The starting design was a nanobody (VHH) that sat against a NadR/Ttd14 AAA domain-containing protein using all three CDRs. The structures and binding outcomes described here are computational predictions, not measurements.

Target sequence: MSCEKFYVITGASGAGKSTLLNALGERGISVMPEAALSIVQEQESSDGTRLPGTDLQAFMNAVMERNIRACEAAKSLPPPVFFDRGMPERIAHMKRLSLDRNPAYVEASQARRYANTVFVAEPWPEIYVCDQWRRAPFARAARSFEPTVLAYVDEGYTTCVLPKVSVERRVAFILAHVRRLRAGEAA

Starting nanobody: EVQLVESGGGLVQPGGSLRLSCAASGFSSFGSGNIHWVRRAPGKGEELVARIQLLTEYTYYADSVKGRFTISADISKNTAYLQMNSLRVEDTAVYYCARVIVRVDPSGNPHYSEHWGQGTLVTVSS

A model of the two together, with the target as the first chain:
């Protein structure tokens, strides 16, 4: 069975996802950056207004459009390409916030399929030092984790939970799975 | 720095086989990034023939060589290979090995680091 060569890594905030994606990139694997963070940084550096606290609808539209463009740009990168989050969770998030969901966004997510296996980093309290950041973000991250996973399952993806281990071992875990999936595809 | 040396080229009859080697030296990081085999035929530009991502083992083949050519790598020997079977006259070219590393910046723009060998000539003729 042939699978798309674009893998999503998603999961809870603060669960080591960004560290893992950076580690993959440092090893010469193609990695696309997190769209929401990119939009925030661009708007803040340009005094733009498409931010969650200023214009949530415009922010979510910009994030979704960036995800769509990232899929197109990734076609020119050496595969596999790993994405820091994906389109299904953006659409589900718009729905949860009662925002307008342009039908073109739903169509784009359905038309531009990622690899069927989605890697997920679950909330991981054992590695955090308690402070005001960790207490508040962890509780919110834990509450939002299931809706994030369901967004992919509802679009027909299978999730693969990352082990709670060092970043080096998480990389090895992903490489082992990707090699097995590739071997199944070539068969 | 990284040095790549191709070998295994030569004259072969149509239908024959050759195995090209790309040996890397002077570095400790061969096991990351991609190895490309690129050919330049008379009267034509560059053609990406095959690519392998060294860590994930994902491969690419040009339509013109699918089923006839196989790319592989032995990281412990810092060497990549191109097995060329069922060779045709149109496969005549200088074959280059390149190591290509891509990094995507926070804005989504790719940046490439490339190291190229000097090439090896493959001639397929009766």
């Amino acid at each position: 069975m042939s699978c798309e060569k674009f893998y999503v890594i998603t999961g809870a905030s603060g669960a080591g996802k960004s560290t893992l994606l950076n580690a993959l990139g440092e090893r010469g694997i193609s990695v696309m950056p997190e769209a929401a963070l990119s939009i925030v940084q661009e708007q803040e550096s340009s005094d733009g207004t498409r931010l969650p606290g200023t214009d949530l609808q415009a922010f979510m539209n910009a994030v979704m459009e960036r995800n769509i463009r990232a899929c197109e740009a990734a076609k020119s990168l050496p595969p596999p390409v790993f994405f820091d989050r994906g389109m299904p969770e953006r659409i589900a998030h718009m729905k949860r916030l009662s925002l307008d969901r342009n039908p073109a966004y739903v169509e784009a997510s359905q038309a531009r399929r990622y690899a069927n296996t989605v890697f997920v980093a679950e909330p991981w309290p054992e590695i955090y030092v308690c402070d005001q950041w960790r207490r508040a973000p962890f509780a919110r991250a834990a509450r939002s984790f299931e809706p994030t996973v369901l967004a992919y399952v509802d679009e027909g993806y299978t999730t693969c939970v990352l082990p709670k281990v060092s970043v080096e071992r998480r990389v090895a875990f992903i490489l082992a799975h990707v090699r097995r999936l590739r071997a199944g595809e070539a068969a | 720095e990284v040095q790549l040396v191709e070998s295994g080229g030569g004259l072969v009859q149509p239908g024959g086989s050759l195995r090209l080697s790309c040996a890397a030296s002077g570095f400790s990081s061969f096991g990351s990034g991609n190895i490309h085999w690129v050919r330049r035929a008379p009267g034509k530009g560059e053609e990406l023939v095959a690519r392998i991502q060294l860590l994930t083992e994902y491969t690419y083949y040009a339509d013109s060589v699918k089923g006839r050519f196989t790319i592989s790598a032995d990281i412990s020997k810092n060497t990549a290979y191109l097995q060329m079977n069922s060779l045709r006259v149109e496969d005549t070219a200088v074959y280059y090995c390149a190591r290509v590393i891509v990094r995507v910046d926070p804005s989504g723009n790719p940046h490439y680091s490339e190291h190229w060998g000097q090439g090896t000539l493959v001639t397929v003729s009766s």

Numbering is sequential along each chain, not by an antibody scheme. CDR1 touched target Arg27 and Pro78. CDR2 lay across target Gly28, Ile29, Pro79 and Pro80 and reached the helix carrying Arg179 and Arg182. CDR3 extended over target Met32 and Leu77 to Ser38.

## Gln53Tyr

Gln53 in CDR2 hydrogen-bonded to the backbone of target Gly28. With tyrosine there, the mutant ranked far lower than the starting design and could not be placed reliably on the target. The ring may have been too bulky for a spot that suited a slim amide.

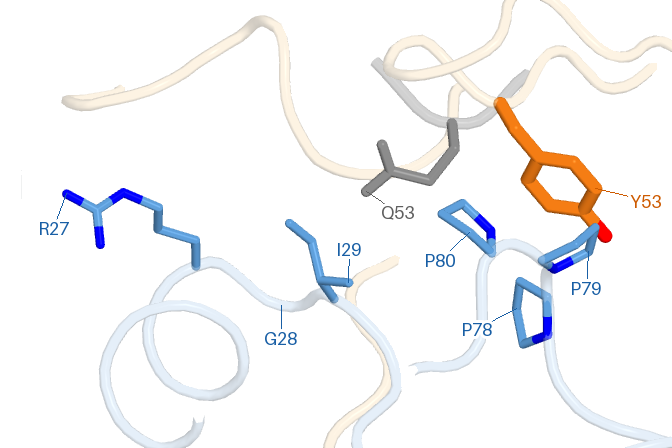
Gln53Tyr near target Gly28 and Pro80, with the old side chain gray, the new one orange and target residues blue. In every panel, a dashed line is a polar contact in that particular model; the text follows the consensus of the predictions, so the two can differ.

## Tyr58Phe

Tyr58 in CDR2 lay against target Lys5, Pro79, Pro80, Val178 and Arg182 and hydrogen-bonded to Tyr7. Removing its hydroxyl left predicted binding essentially unchanged, and tyrosine stayed. Phenylalanine touched the same residues without the hydrogen bond, suggesting that the ring did most of the work.

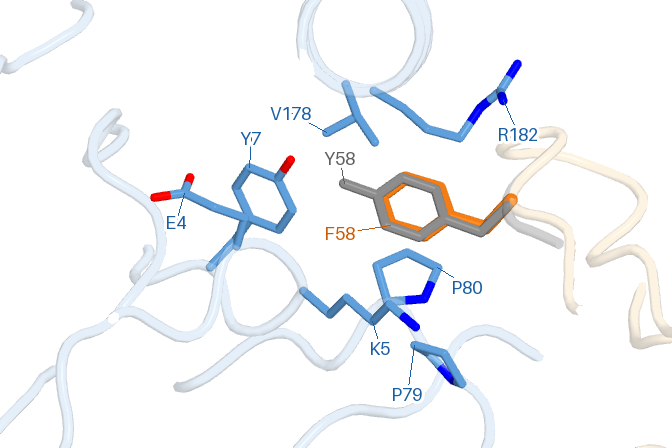
Tyr58Phe among target Tyr7, Pro79, Pro80 and Arg182.

## Gly108Phe

Gly108 in CDR3 only grazed target Met32 and Pro33. The phenylalanine mutant ranked higher and became the current lead. Its ring rested on both residues and reached target Arg66 and Ala70, while binder Val104 gained contact with Pro33. Covering this largely nonpolar patch probably outweighed the lost contact between binder Pro110 and target Leu77.

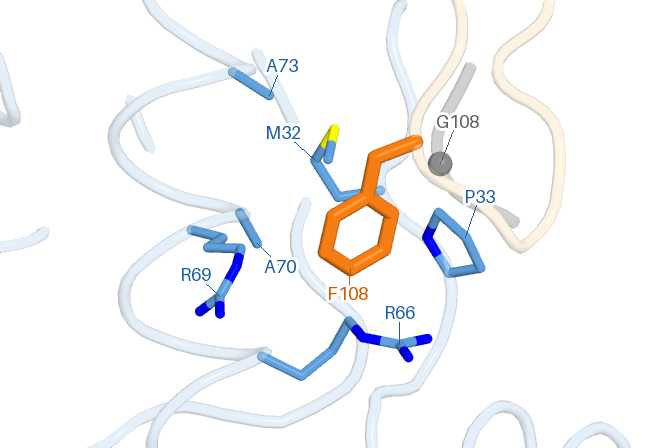
Gly108Phe beside target Met32, Pro33, Arg66 and Ala70.

## Arg51Gln

Arg51 in CDR2 leaned on target Pro78. Glutamine improved predicted binding and joined Phe108 in the current lead. It kept the Pro78 contact while its neighbours adjusted: binder Thr59 gained a hydrogen bond to target Arg182, and binder Glu57 lost its salt bridge to that residue. Removing a long, positive side chain near an arginine-rich surface may have helped, though the contacts do not settle it.

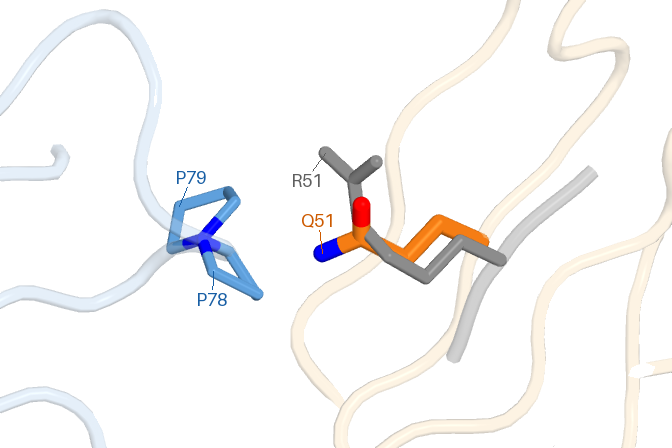
Arg51Gln next to target Pro78 and Pro79.

## Thr59Tyr

Thr59 in CDR2 now hydrogen-bonded to target Arg182. The tyrosine mutant ranked about level with the current lead and was not kept. The ring only brushed target Arg182 and Glu185, but binder Glu57 regained its salt bridge to Arg182, perhaps offsetting the lost bond.

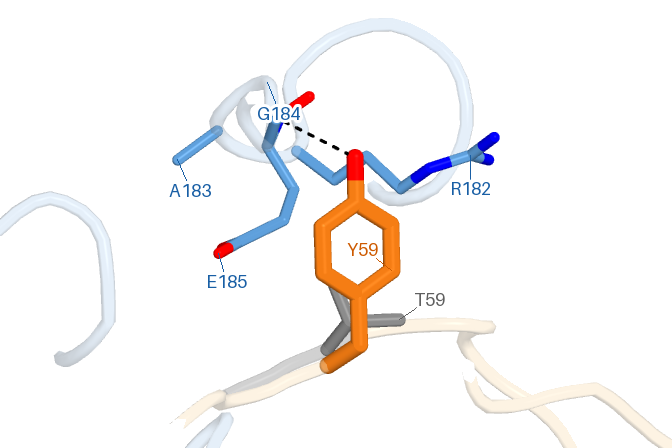
Thr59Tyr near target Arg182 and Glu185.

## Gly33Tyr

Gly33 in CDR1 made marginal contact with target Arg27 and Gly28. Predicted affinity was much lower with tyrosine. The ring lay against Arg27, but the nanobody shifted. Binder Asn34 left target Pro78 for Arg27 and Gly28, and binder Gln53 lost its contacts with target Gly28 and Pro80. The original pose probably had no room for a ring here.

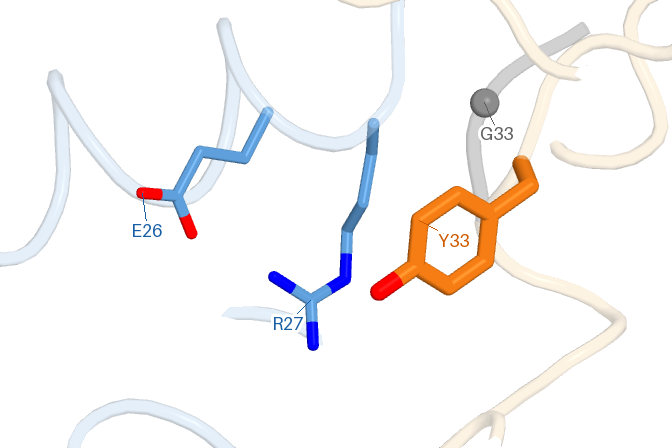
Gly33Tyr by target Glu26 and Arg27, with the earlier binder overlaid on the new pose.

## Ser32Tyr

Ser32 in CDR1 touched target Arg27. Tyrosine made no appreciable difference to predicted binding, so serine stayed. The larger side chain still touched only Arg27, which suggests that it had room but little extra surface to cover.

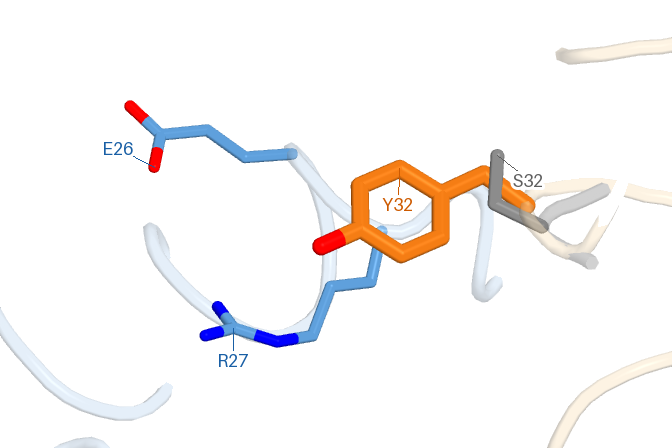
Ser32Tyr beside target Glu26 and Arg27.

## Glu57Asp and Val102Tyr

In the current lead, Glu57 in CDR2 formed a salt bridge with target Arg179, and Val102 in CDR3 sat on target Leu77 and Pro78. The double mutant ranked far lower. The shorter aspartate scarcely reached target Arg179 or Arg182, while tyrosine found the same partners as valine. Lost charge pairing, crowding or both could have been responsible.

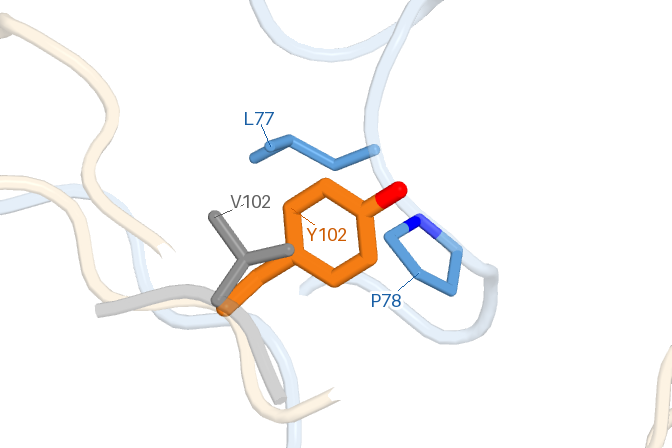
Val102Tyr against target Leu77 and Pro78.

## Val102Leu and Phe108Pro

Binder Val102 contacted target Leu77 and Pro78, while binder Phe108 covered target Met32 through Ala35, Ser38, Arg66 and Ala70. Together, these mutations sharply reduced predicted binding, and no dependable pose emerged. Proline may have distorted CDR3 as well as removing the ring, or leucine may have fitted poorly; their effects cannot be separated.

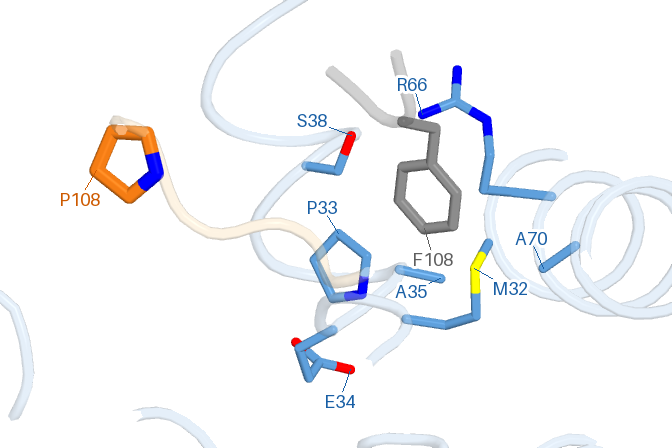
Phe108Pro overlaid on the earlier design's pose, near target Met32, Pro33, Arg66 and Ala70.

## Asn34Tyr

Asn34 in CDR1 rested against target Pro78. The tyrosine mutant had a much lower predicted affinity. It made new hydrogen bonds to target Ser30 and the backbone of Pro78 through Pro80, but binder Gln53 lost its bond to target Gly28, and binder Val102 came off target Leu77. The ring apparently gained its contacts at its neighbours' expense.

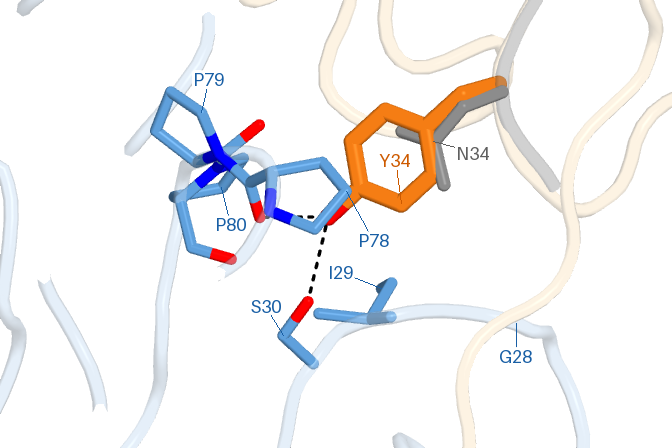
Asn34Tyr among target Ser30, Pro78, Pro79 and Pro80.

## Leu55Arg

Leu55 in CDR2 nestled against target Arg27, Ile29 and Leu175, with its backbone hydrogen-bonded to Arg179. Arginine ranked far lower. It kept the backbone bond and the Ile29 contact but lost Arg27 and Leu175. A positive charge was probably unwelcome on a nonpolar patch flanked by target arginines.

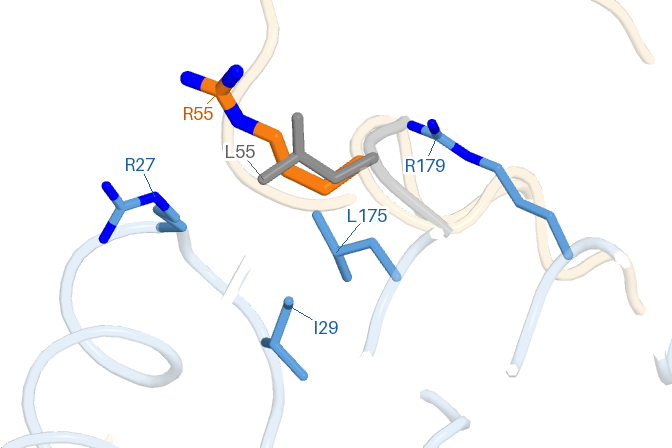
Leu55Arg near target Arg27, Ile29, Leu175 and Arg179.

## Phe108Gly

This mutation restored the original glycine in CDR3, removing the ring that stretched from target Met32 and Pro33 to Arg66 and Ala70. Predicted binding was reduced, so Phe108 stayed. Glycine hardly reached target Pro33, and binder Val104 lost that contact too, supporting the idea that this patch is better covered.

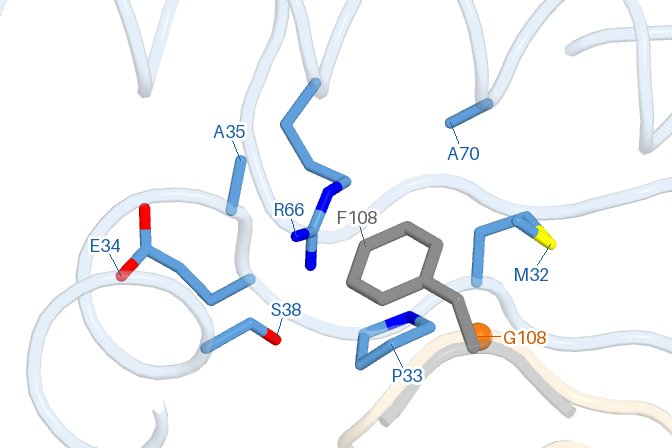
Phe108Gly beside target Met32, Pro33, Ser38, Arg66 and Ala70.

## Gln53Glu

Binder Gln53 hydrogen-bonded to the backbone of target Gly28 and also touched Pro80. The glutamate mutant ranked far below the current lead and yielded no trustworthy pose. Glutamate is nearly the same shape but cannot donate a hydrogen bond, and its charge is costly to bury. Taken with the tyrosine result, this suggests that the site prefers a neutral amide.

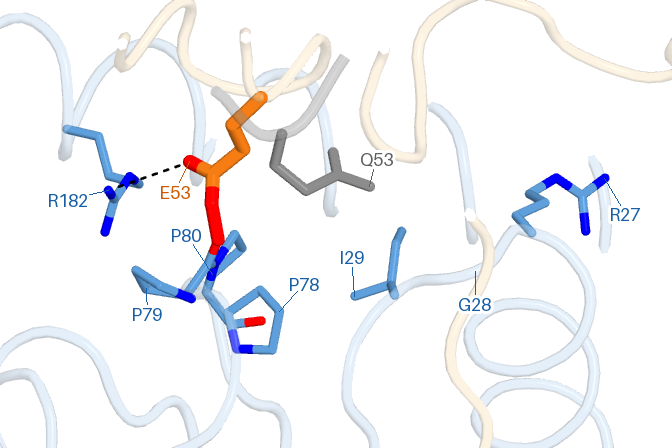
Gln53Glu near target Gly28, Ile29 and Pro80.

## Ile101Thr and Val102Trp

In CDR3, Ile101 touched target Gly28, and Val102 touched target Leu77 and Pro78. Predicted affinity was far lower for this pair, and its placement was too uncertain to read contacts from. Threonine may have weakened nonpolar packing, or tryptophan may have crowded the target loop. Each mutant that enlarged position 102 also carried another mutation, so a size limit there is only a suspicion.

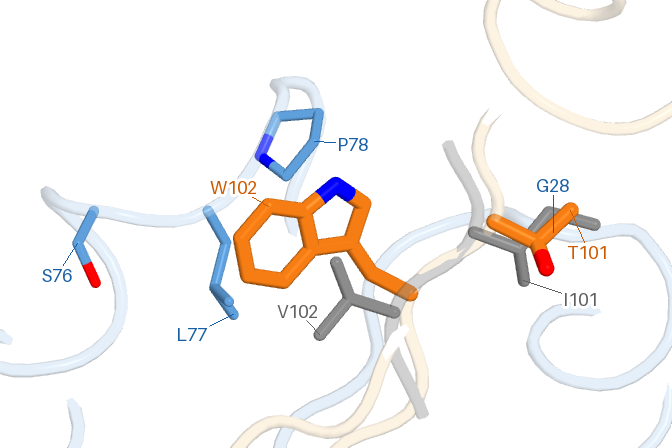
Ile101Thr and Val102Trp by target Gly28, Leu77 and Pro78.

## Leu55Asp and Phe108Leu

Binder Leu55 lay on target Arg27, Ile29 and Leu175, and binder Phe108 covered the patch around target Pro33. With both replaced, predicted binding was about unchanged, and neither mutation was kept. Aspartate retained Ile29, Leu175 and the backbone bond while forming a salt bridge with Arg27. Leucine touched target Pro33, Arg66, Arg69 and Ala70. Binder Asn34 also took over from Gln53 in bonding to target Gly28. Both replacements looked chemically reasonable, although a gain from one could have hidden a loss from the other.

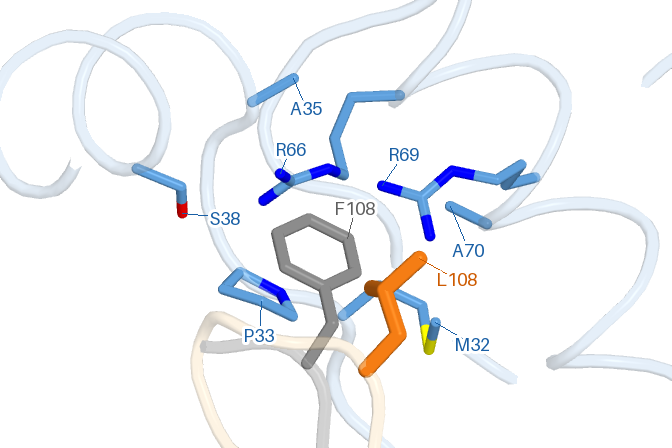
Phe108Leu against target Pro33, Arg66, Arg69 and Ala70.

## Ser32Asn and Pro106Leu

Ser32 in CDR1 touched target Arg27, and the backbone of Pro106 in CDR3 hydrogen-bonded to target Ser38. This mutant ranked higher and became the current lead. Asparagine still touched Arg27, while leucine kept the backbone bond and added packing against target Pro33, Leu37, Ser38 and Gln41. Binder Glu57 and Tyr58 also recovered their bonds to target Arg182 and Tyr7, respectively. The added nonpolar contact is a plausible explanation, but neither mutation was tested alone.

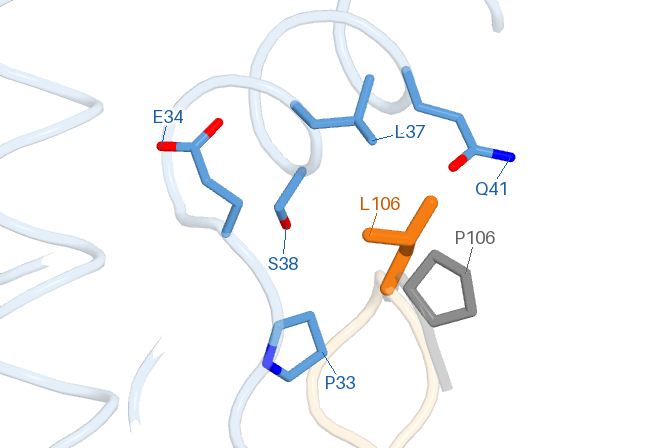
Pro106Leu beside target Pro33, Leu37, Ser38 and Gln41.

## The final design and what the predictions favor

The best design carried Ser32Asn, Arg51Gln, Pro106Leu and Gly108Phe. It ranked far higher than the start, and its interface was predicted with confidence.

Final nanobody: EVQLVESGGGLVQPGGSLRLSCAASGFSSFGNGNIHWVRRAPGKGEELVAQIQLLTEYTYYADSVKGRFTISADISKNTAYLQMNSLRVEDTAVYYCARVIVRVDLSFNPHYSEHWGQGTLVTVSS

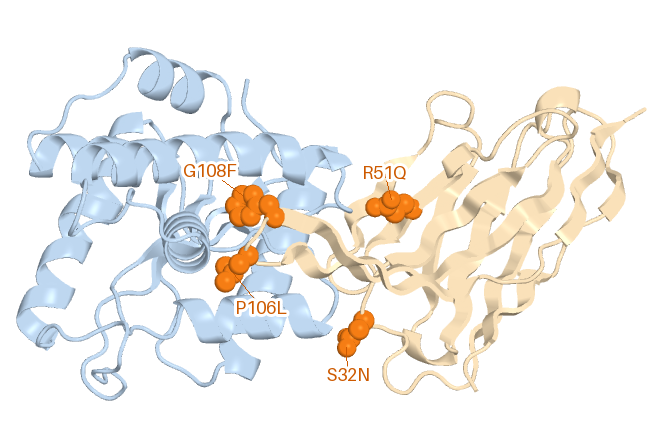
The final complex, with the target pale blue, the binder pale orange and the mutated side chains as orange spheres.

The predictions favor a hydrophobic CDR3 surface around target Pro33 and the adjoining helices. That means phenylalanine, or possibly leucine, at binder position 108, the valines at 102 and 104 retained, and leucine at 106, which was tested only alongside Asn32. In CDR2, they favor glutamine at 51 and 53, leucine or perhaps aspartate at 55, and an aromatic ring at 58. Glutamate at 57 probably helps by reaching the target's arginines.

Binder positions 32 and 59 appear tolerant. The predictions argue against bulky rings at 33, 34 and 53, a negative charge at 53, a positive charge at 55, glycine at 108 and, less certainly, proline at 108 or anything larger than valine at 102.